The starting design is a nanobody set against a largely helical face of a TfoX/Sxy family protein from Ideonella sp.

Target: MSHAASTVAVELREALADWAPVDVVRFFGGDGLRLDGTQFAAVIQGQVWLTVDDALRAALQAAGGGEPFTYGKSGGRQVTVRRFGAMPASAWDDRQSLAQWCRLSWEVARRAAATPAAKLPRTAKARTTKRPTKRPTTRA

Starting nanobody: QVQLVESGGGLVRTGGSLRLSCAASGSLRGVDYVKWYRQAPGLQREWIATIYTFIPPVYASSVEGRFTGSRENEETVYLYLNNLEPEDTAVYYCEVYDYKEDAYYWGQGTQVTVSS

Here is the predicted structure of the unmutated complex.
């Protein structure tokens, strides 16, 4: 388990423990950070990439982050992942700031996952009895 | 249960100013920000500002330099609209997410009308 996860991903999960029981999962050349089934961040090559909308990207840019993730393919072509914004280095200055950035990112990711409420319902079968991932209810 | 109420809208001439407020009627213990949106007739809803608890506000480019947000206290946020133009005519509303209750709250909106 920990052998596959980067040091930064493990450190981030541990720093967020006061907020929530975040999972580290495998993701695209690195690690993903997931809460309640929603991945909100990735760690790739030691950098944390948050899931963003326009508002959160603007906030990240004001704090010195926010650039989209890019990577190269064979033949020199660049691919830009516009839904990612770089977490600013200043987020690590204290646990409260770190958690605030990550909560904002999680909310963006969760909201995107919930958007189909405006569509007409399809008659898809419901999977109503999912148990949550071993996450107990809150520590209240 | 929390309700958000926007107020301060009205009719104003081009170049005029208004102060909108977003007031909560309950506790917002798990809120990191207040977002402002607007929607003009026939258009999609447009994000215009986010007023954070921990960093300065951020603004959409369409309003940056003209609109200023500030947080009065944990239950009230203002949005100052300056140098208003007819294109700013819209219903303005605020939205929050309370991460401790995992719930969204938003208001019914306040109308801003800017005449030539």
């Amino acid at each position: 388990m920990s052998h596959a996860a980067s040091t930064v991903a493990v450190e981030l999960r541990e720093a967020l423990a006061d907020w929530a029981p975040v999972d580290v999962v495998r993701f695209f050349g690195g690690d993903g950070l997931r809460l309640d089934g929603t991945q909100f961040a990735a760690v790739i090559q030691g950098q944390v990439w948050l899931t963003v909308d326009d508002a959160l990207r603007a906030a990240l840019q004001a704090a010195g982050g926010g650039e989209p993730f890019t990577y190269g393919k064979s033949g020199g072509r660049q691919v830009t992942v516009r839904r990612f914004g770089a977490m600013p280095a200043s987020a690590w200055d204290d646990r409260q700031s770190l958690a605030q950035w990550c909560r904002l990112s999680w909310e963006v990711a969760r909201r995107a996952a919930a958007t189909p409420a405006a569509k007409l319902p399809r008659t898809a079968k419901a999977r109503t009895t999912k148990r949550p991932t071993k996450r107990p209810t809150t520590r209240a | 249960q929390v309700q958000l109420v926007e107020s301060g809208g009205g009719l104003v001439r081009t170049g005029g100013s208004l102060r909108l407020s977003c007031a909560a009627s309950g506790s917002l213990r798990g809120v990191d920000y207040v977002k402002w949106y607007r929607q003009a007739p026939g258009l999609q809803r447009e994000w215009i500002a986010t007023i954070y608890t921990f960093i300065p506000p951020v603004y959409a480019s369409s309003v940056e330099g003209r609109f200023t947000g500030s947080r009065e206290n944990e239950e009230t946020v203002y949005l100052y609209l300056n140098n208003l133009e007819p294109e700013d005519t819209a219903v303005y509303y605020c939205e929050v997410y309370d991460y401790k209750e995992d719930a969204y709250y938003w208001g019914q909106g306040t109308q801003v009308t800017v005449s030539s």

All structures and outcomes here are computed predictions, not assay results. Numbering runs sequentially along each chain, without an antibody scheme.

The binder's CDR2 covers a mostly nonpolar patch around target Ala59, Trp101 and Leu104, while CDR1 and CDR3 pair acidic side chains with target Arg103, Arg110 and Arg111. Each variant is built on and compared with the reference, the best design so far, and its mutations carry forward only if it becomes the new reference.

## Lys35Asn/Val58Asn/Tyr97His

Binder Lys35 lies near the like charge of target Arg111, Val58 rests on target Ala58 and Ala59, and Tyr97 on target Trp106 and Glu107. Think of this trio as a large downgrade to predicted binding. No reliable placement emerges. Lost nonpolar packing may outweigh any relief of repulsion.

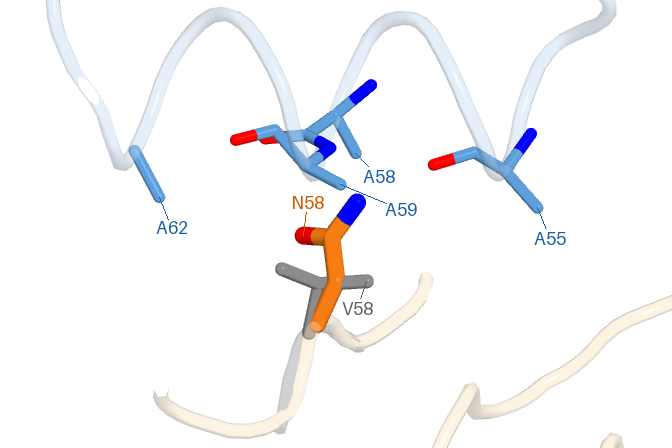
Val58Asn on the reference pose, old side chain gray and new orange, with target Ala55, Ala58, Ala59 and Ala62 in blue. Throughout, dashed lines are the polar contacts of just the one model drawn; the discussion ignores those that don't recur across predictions.

## Tyr52Phe/Tyr104Trp

CDR2 Tyr52 contacts target Ala59 and Leu104, and CDR3 Tyr104 contacts target Glu107 and Arg111. Seemingly, this variant's modelled affinity is higher, and it becomes the reference. Phe52 keeps the same partners, while Trp104 hydrogen-bonds to target Glu107 and spreads over Arg110, Arg111 and Ala114. The pose shifts, bringing binder Glu95 near the similarly charged Glu107. Either mutation could supply the gain.

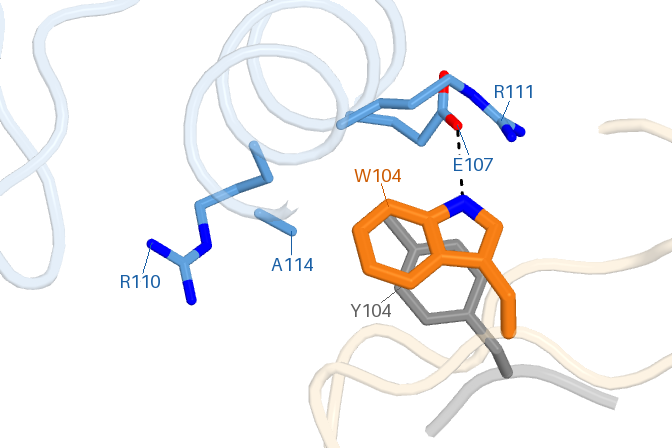
Tyr104Trp in the new pose, with target Glu107, Arg110, Arg111 and Ala114.

## Phe52Trp/Glu95Thr/Trp104Asp

Both newly placed rings are replaced, along with CDR3 Glu95, which forms a salt bridge to target Arg111. Once these mutations are made, the predicted interaction is severely undermined. The binder finds no dependable pose. Crowding at 52, the lost salt bridge and an acid near target Glu107 are all plausible causes.

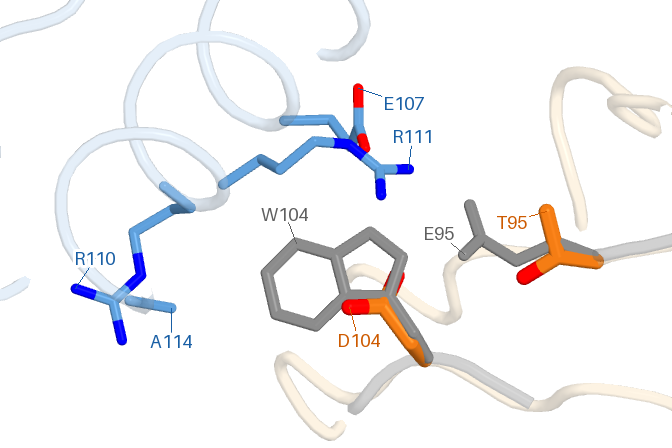
Trp104Asp and Glu95Thr on the reference pose, with target Glu107, Arg110 and Arg111.

## Tyr99Phe/Trp104Tyr

In CDR3, Tyr99 leans on target Arg103, and Trp104 bonds to target Glu107 beside the arginines. With these substitutions, predicted affinity falls sharply. The complex is too uncertain to read, but aromatic rings appear not to be freely interchangeable here.

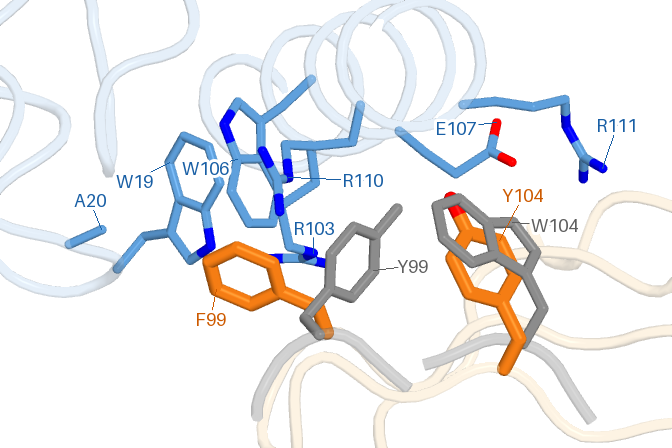
Trp104Tyr and Tyr99Phe on the reference pose, with target Trp19, Arg103, Glu107 and Arg111.

## Glu95Asp/Tyr97Phe

Binder Glu95 pairs with target Arg111, and Tyr97 lies against target Trp106 and Glu107. Think of this pair as roughly neutral for predicted binding; the reference stays. In a shifted pose, Asp95 keeps the salt bridge and Phe97 moves onto target Arg110 and Arg111, while binder Tyr33 loses its hydrogen bond to Glu107. Gains and losses may cancel.

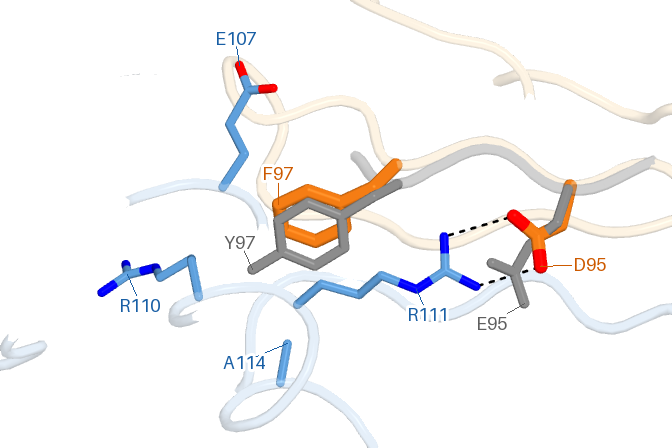
Tyr97Phe and Glu95Asp in the new pose, with target Glu107, Arg110 and Arg111.

## Asp32Asn/Thr50Tyr/Thr53Ala

CDR1 Asp32 forms a salt bridge with target Arg103, while CDR2 Thr50 and Thr53 only graze target Ala55 and Gln100, respectively. This variant's computed affinity appears far lower than the reference's. No convincing pose remains, perhaps because the charge pair is gone or the tyrosine lacks room.

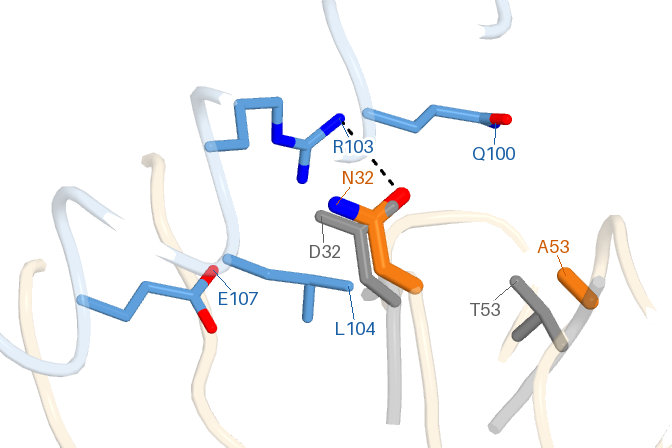
Asp32Asn and Thr53Ala, with target Gln100, Arg103 and Leu104.

## Val58Ile

CDR2 Val58 sits on target Ala55, Ala58 and Ala59. Once it becomes isoleucine, the modelled interaction is weakened. Ile58 keeps the latter two partners but loses Ala55, suggesting that the smaller side chain fits this alanine surface better.

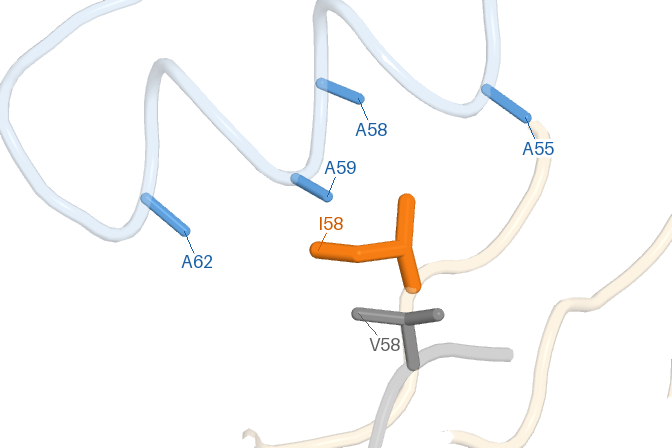
Val58Ile, with target Ala55, Ala58 and Ala59.

## Arg29Ser

CDR1 Arg29 has no lasting contact with the target. In the event of Arg29Ser, affinity is expected to increase, and the variant becomes the reference. The pose shifts, but Ser29 has no steady partner either, so its contacts do not explain the gain. Less positive charge may suit an arginine-rich target face.

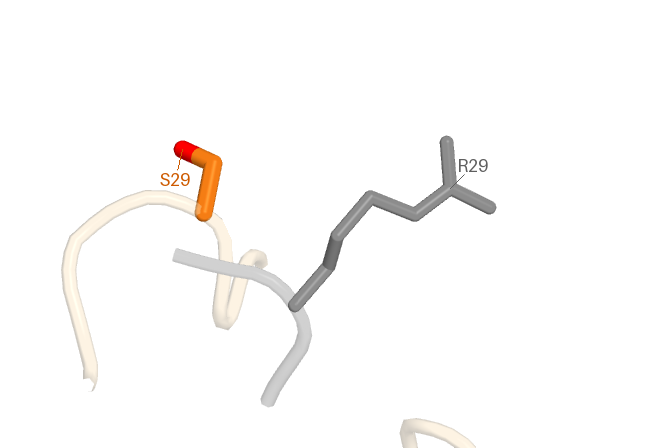
Arg29Ser, with no target residue near enough to draw.

## Asp32Leu/Tyr99Phe/Trp104Ser

Binder Asp32 pairs with target Arg103, Tyr99 now touches target Trp19 as well as Arg103, and Trp104 engages target Glu107, Arg110 and Arg111. Think of this combination as a major downgrade to computed binding. The binder cannot be placed with confidence, plausibly because it gives up a salt bridge, a hydroxyl and a large ring together.

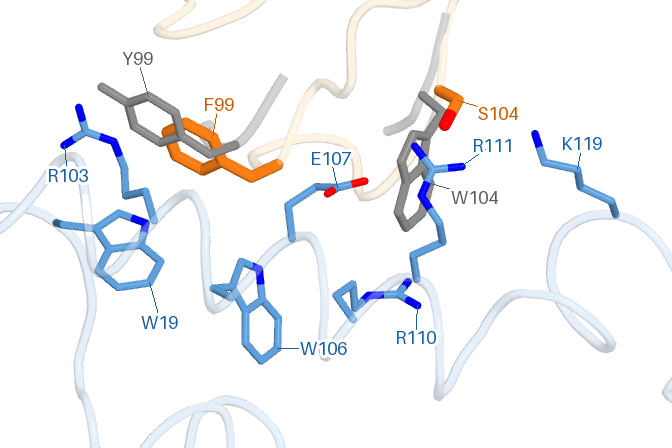
Tyr99Phe and Trp104Ser on the reference pose, with target Trp19, Arg103, Glu107 and Arg111.

## Phe54Ile

CDR2 Phe54 nestles against target Gln100, Trp101 and Leu104. Seemingly, the isoleucine variant's predicted affinity is lower than the reference's. Ile54 settles on target Gln96, Ser97 and Gln100, with a backbone hydrogen bond to Gln100. Binder Asp32 also reaches Gln100 as the pose shifts. In this background, the polar gains may not repay the lost hydrophobic contact.

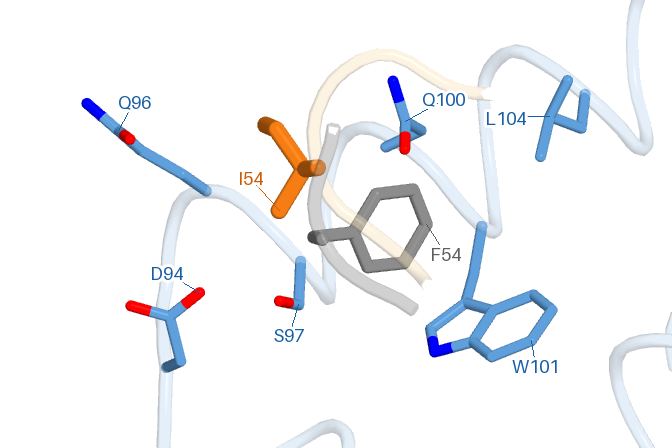
Phe54Ile, with target Gln96, Ser97, Gln100, Trp101 and Leu104.

## Phe54Gln/Tyr97Pro

The same Phe54 changes alongside CDR3 Tyr97, which now hydrogen-bonds to target Trp106 and lies against it and Glu107. Once both mutations are made, the predicted interaction is greatly undermined. No trustworthy pose results. Two rings are lost, and proline may also distort the CDR3 backbone.

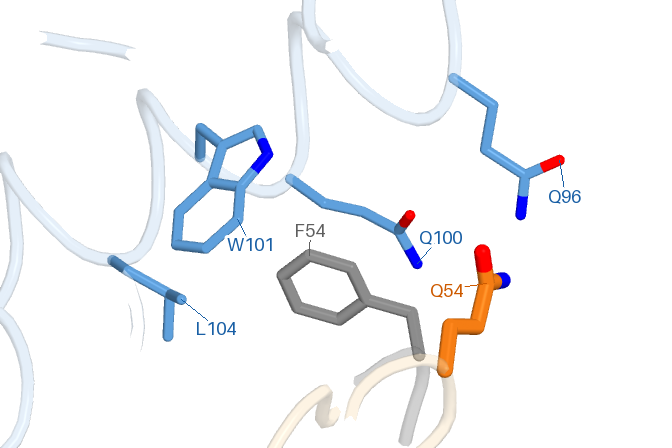
Phe54Gln on the reference pose, with target Gln100, Trp101 and Leu104.

## Trp104Tyr

Binder Trp104 hydrogen-bonds to target Glu107 and covers Arg110 and Arg111. With tyrosine in its place, affinity is expected to decrease. Tyr104 retains the hydrogen bond and Arg111 but leaves Arg110. The pose shifts, and binder Tyr97 transfers its hydrogen bond from target Trp106 to Arg110. The broader ring seems to serve this particular reference better.

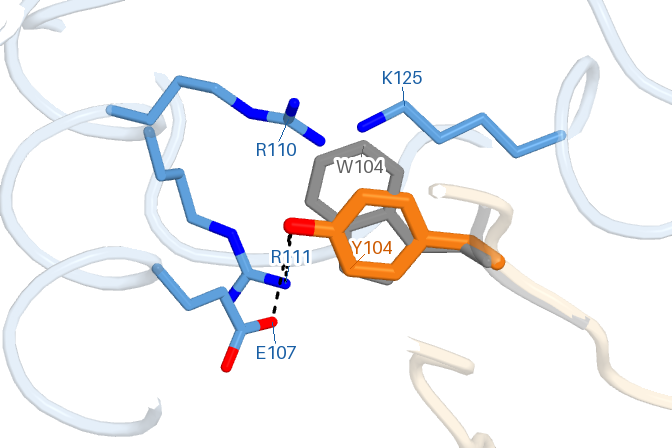
Trp104Tyr in the new pose, with target Glu107, Arg110 and Arg111.

## Tyr99His

Binder Tyr99 spans target Trp19 and Arg103. Think of histidine here as a steep downgrade to predicted binding. His99 touches only Arg103, and in the altered pose binder Tyr97 loses its hydrogen bond to target Trp106. The smaller ring probably cannot reach both partners.

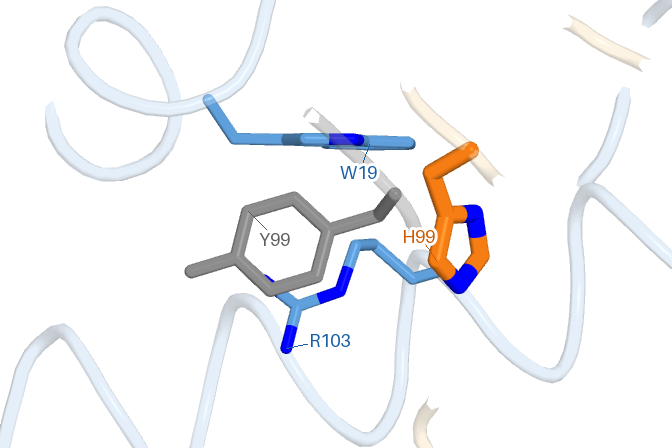
Tyr99His, with target Trp19 and Arg103.

## Tyr99Ile

The same ring on target Trp19 and Arg103 gives way to a branched aliphatic side chain. This variant's computed affinity appears lower than the reference's. Ile99 leaves both partners for target Glu107, and binder Tyr33 loses its packing on target Leu104 and its hydrogen bond to Glu107. The ring may help set the pose of the whole binder.

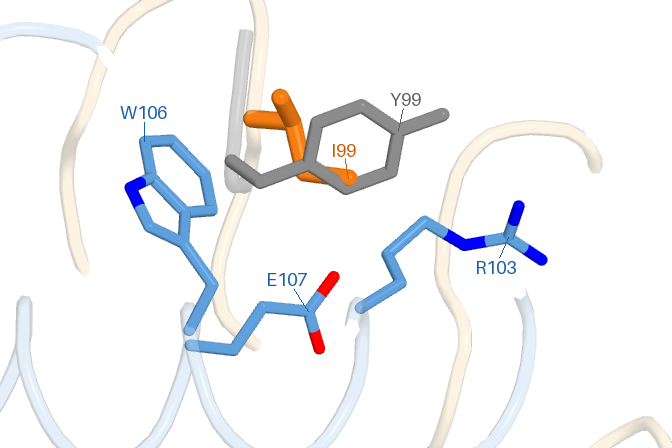
Tyr99Ile in the new pose, with target Arg103, Trp106 and Glu107.

## Phe54Ile/Lys100Asn/Trp104Tyr

Binder Phe54 rests on target Gln100, Trp101 and Leu104, and Trp104 engages target Glu107, Arg110 and Arg111. CDR3 Lys100 has no consistent partner. Once all three change, the predicted interaction is strengthened, and this variant becomes the reference.

Ile54 again meets target Gln96, Ser97 and Gln100, and binder Thr53 now joins Asp32 and Ile54 in hydrogen bonding to Gln100. Tyr104 bonds to both target Glu107 and Arg111. In the shifted pose, binder Lys35 escapes target Arg111 but loses a salt bridge to target Asp53. Two mutations that each hurt alone thus belong to a better design. They may cooperate, or Asn100, still without a steady contact, may help by removing positive charge; no variant separates these explanations.

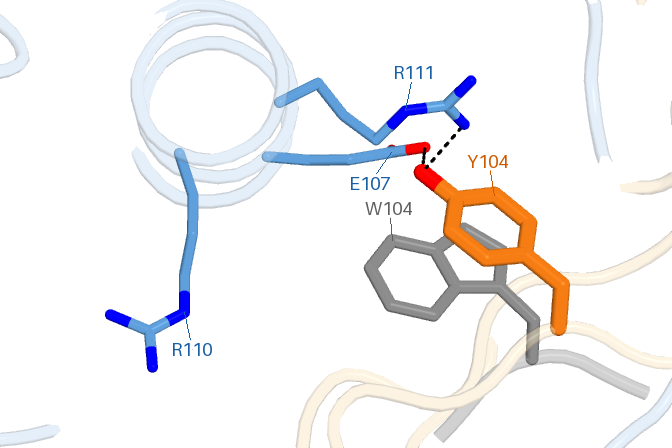
Trp104Tyr, with target Glu107, Arg110 and Arg111.

## Tyr99Phe

Binder Tyr99 still lies on target Trp19 and Arg103. In the event of Tyr99Phe, affinity is expected to decrease. Phe99 keeps target Trp19 but trades Arg103 for Leu35 and Trp106. Without its hydroxyl, the ring may drift toward less polar neighbours.

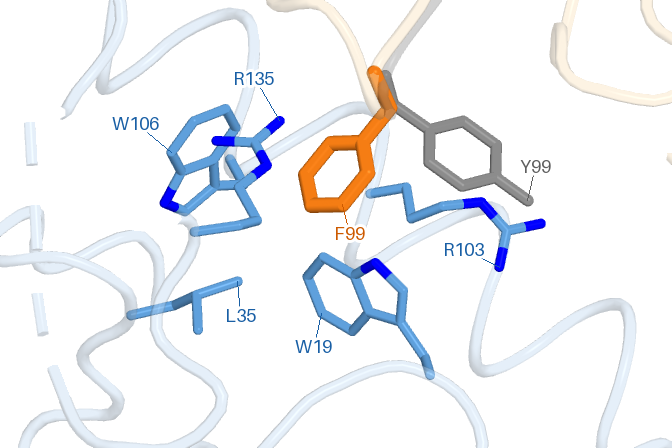
Tyr99Phe, with target Trp19, Leu35, Arg103 and Trp106.

## Asp32Glu/Ala103Arg

Binder Asp32 hydrogen-bonds to target Gln100 and pairs with target Arg103, while CDR3 Ala103 has no stable contact. Think of this pair as a large downgrade to modelled binding. Glu32 keeps both interactions, but the binder's new arginine approaches target Arg127, and the pose shifts to put binder Lys35 near target Arg111 again. Repulsion is a likely cause, though the longer acid may contribute.

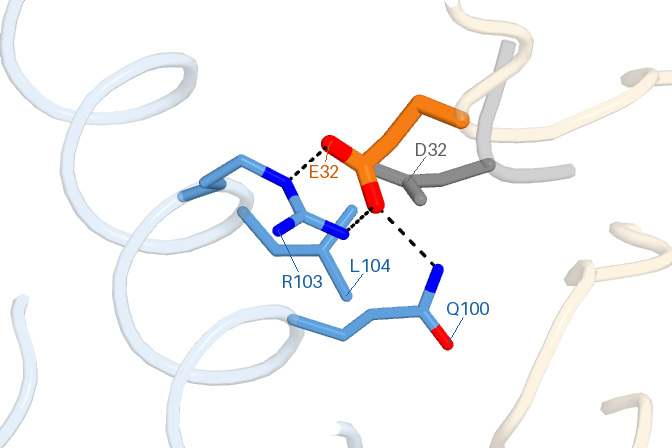
Asp32Glu, with target Gln100, Arg103 and Leu104.

## The resulting design

The best design comes from the Phe54Ile/Lys100Asn/Trp104Tyr variant. It differs from the start by Arg29Ser/Tyr52Phe/Phe54Ile/Lys100Asn, position 104 having returned to tyrosine. Its interface is confidently modelled, and its predicted binding is far better than that of the starting design.

Final nanobody: QVQLVESGGGLVRTGGSLRLSCAASGSLSGVDYVKWYRQAPGLQREWIATIFTIIPPVYASSVEGRFTGSRENEETVYLYLNNLEPEDTAVYYCEVYDYNEDAYYWGQGTQVTVSS

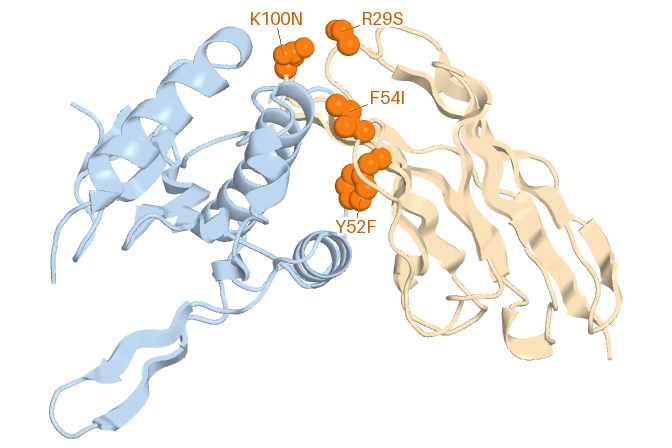
The final complex, target pale blue and binder pale orange, with side chains that differ from the start as orange spheres.

Along the target's charged helix, the predictions favor acids at binder 32 and 102, facing target Arg103 and Arg110, and aromatic residues at 33, 97 and 104 around target Glu107. Position 104 suits a ring that can donate a hydrogen bond, tryptophan or tyrosine according to context. Position 99 prefers tyrosine, the only residue tried that spans target Trp19 and Arg103.

On the nonpolar patch, they favor hydrophobic side chains at binder 47, 52 and 55, with a compact valine at 58. Nearby, binder 32 and 53 to 55 hydrogen-bond to target Gln100, although isoleucine at 54 is favored only with its accompanying mutations.

The predictions argue against replacing interface rings with small or polar side chains, and they suggest avoiding extra positive charge, even at positions outside the contact surface.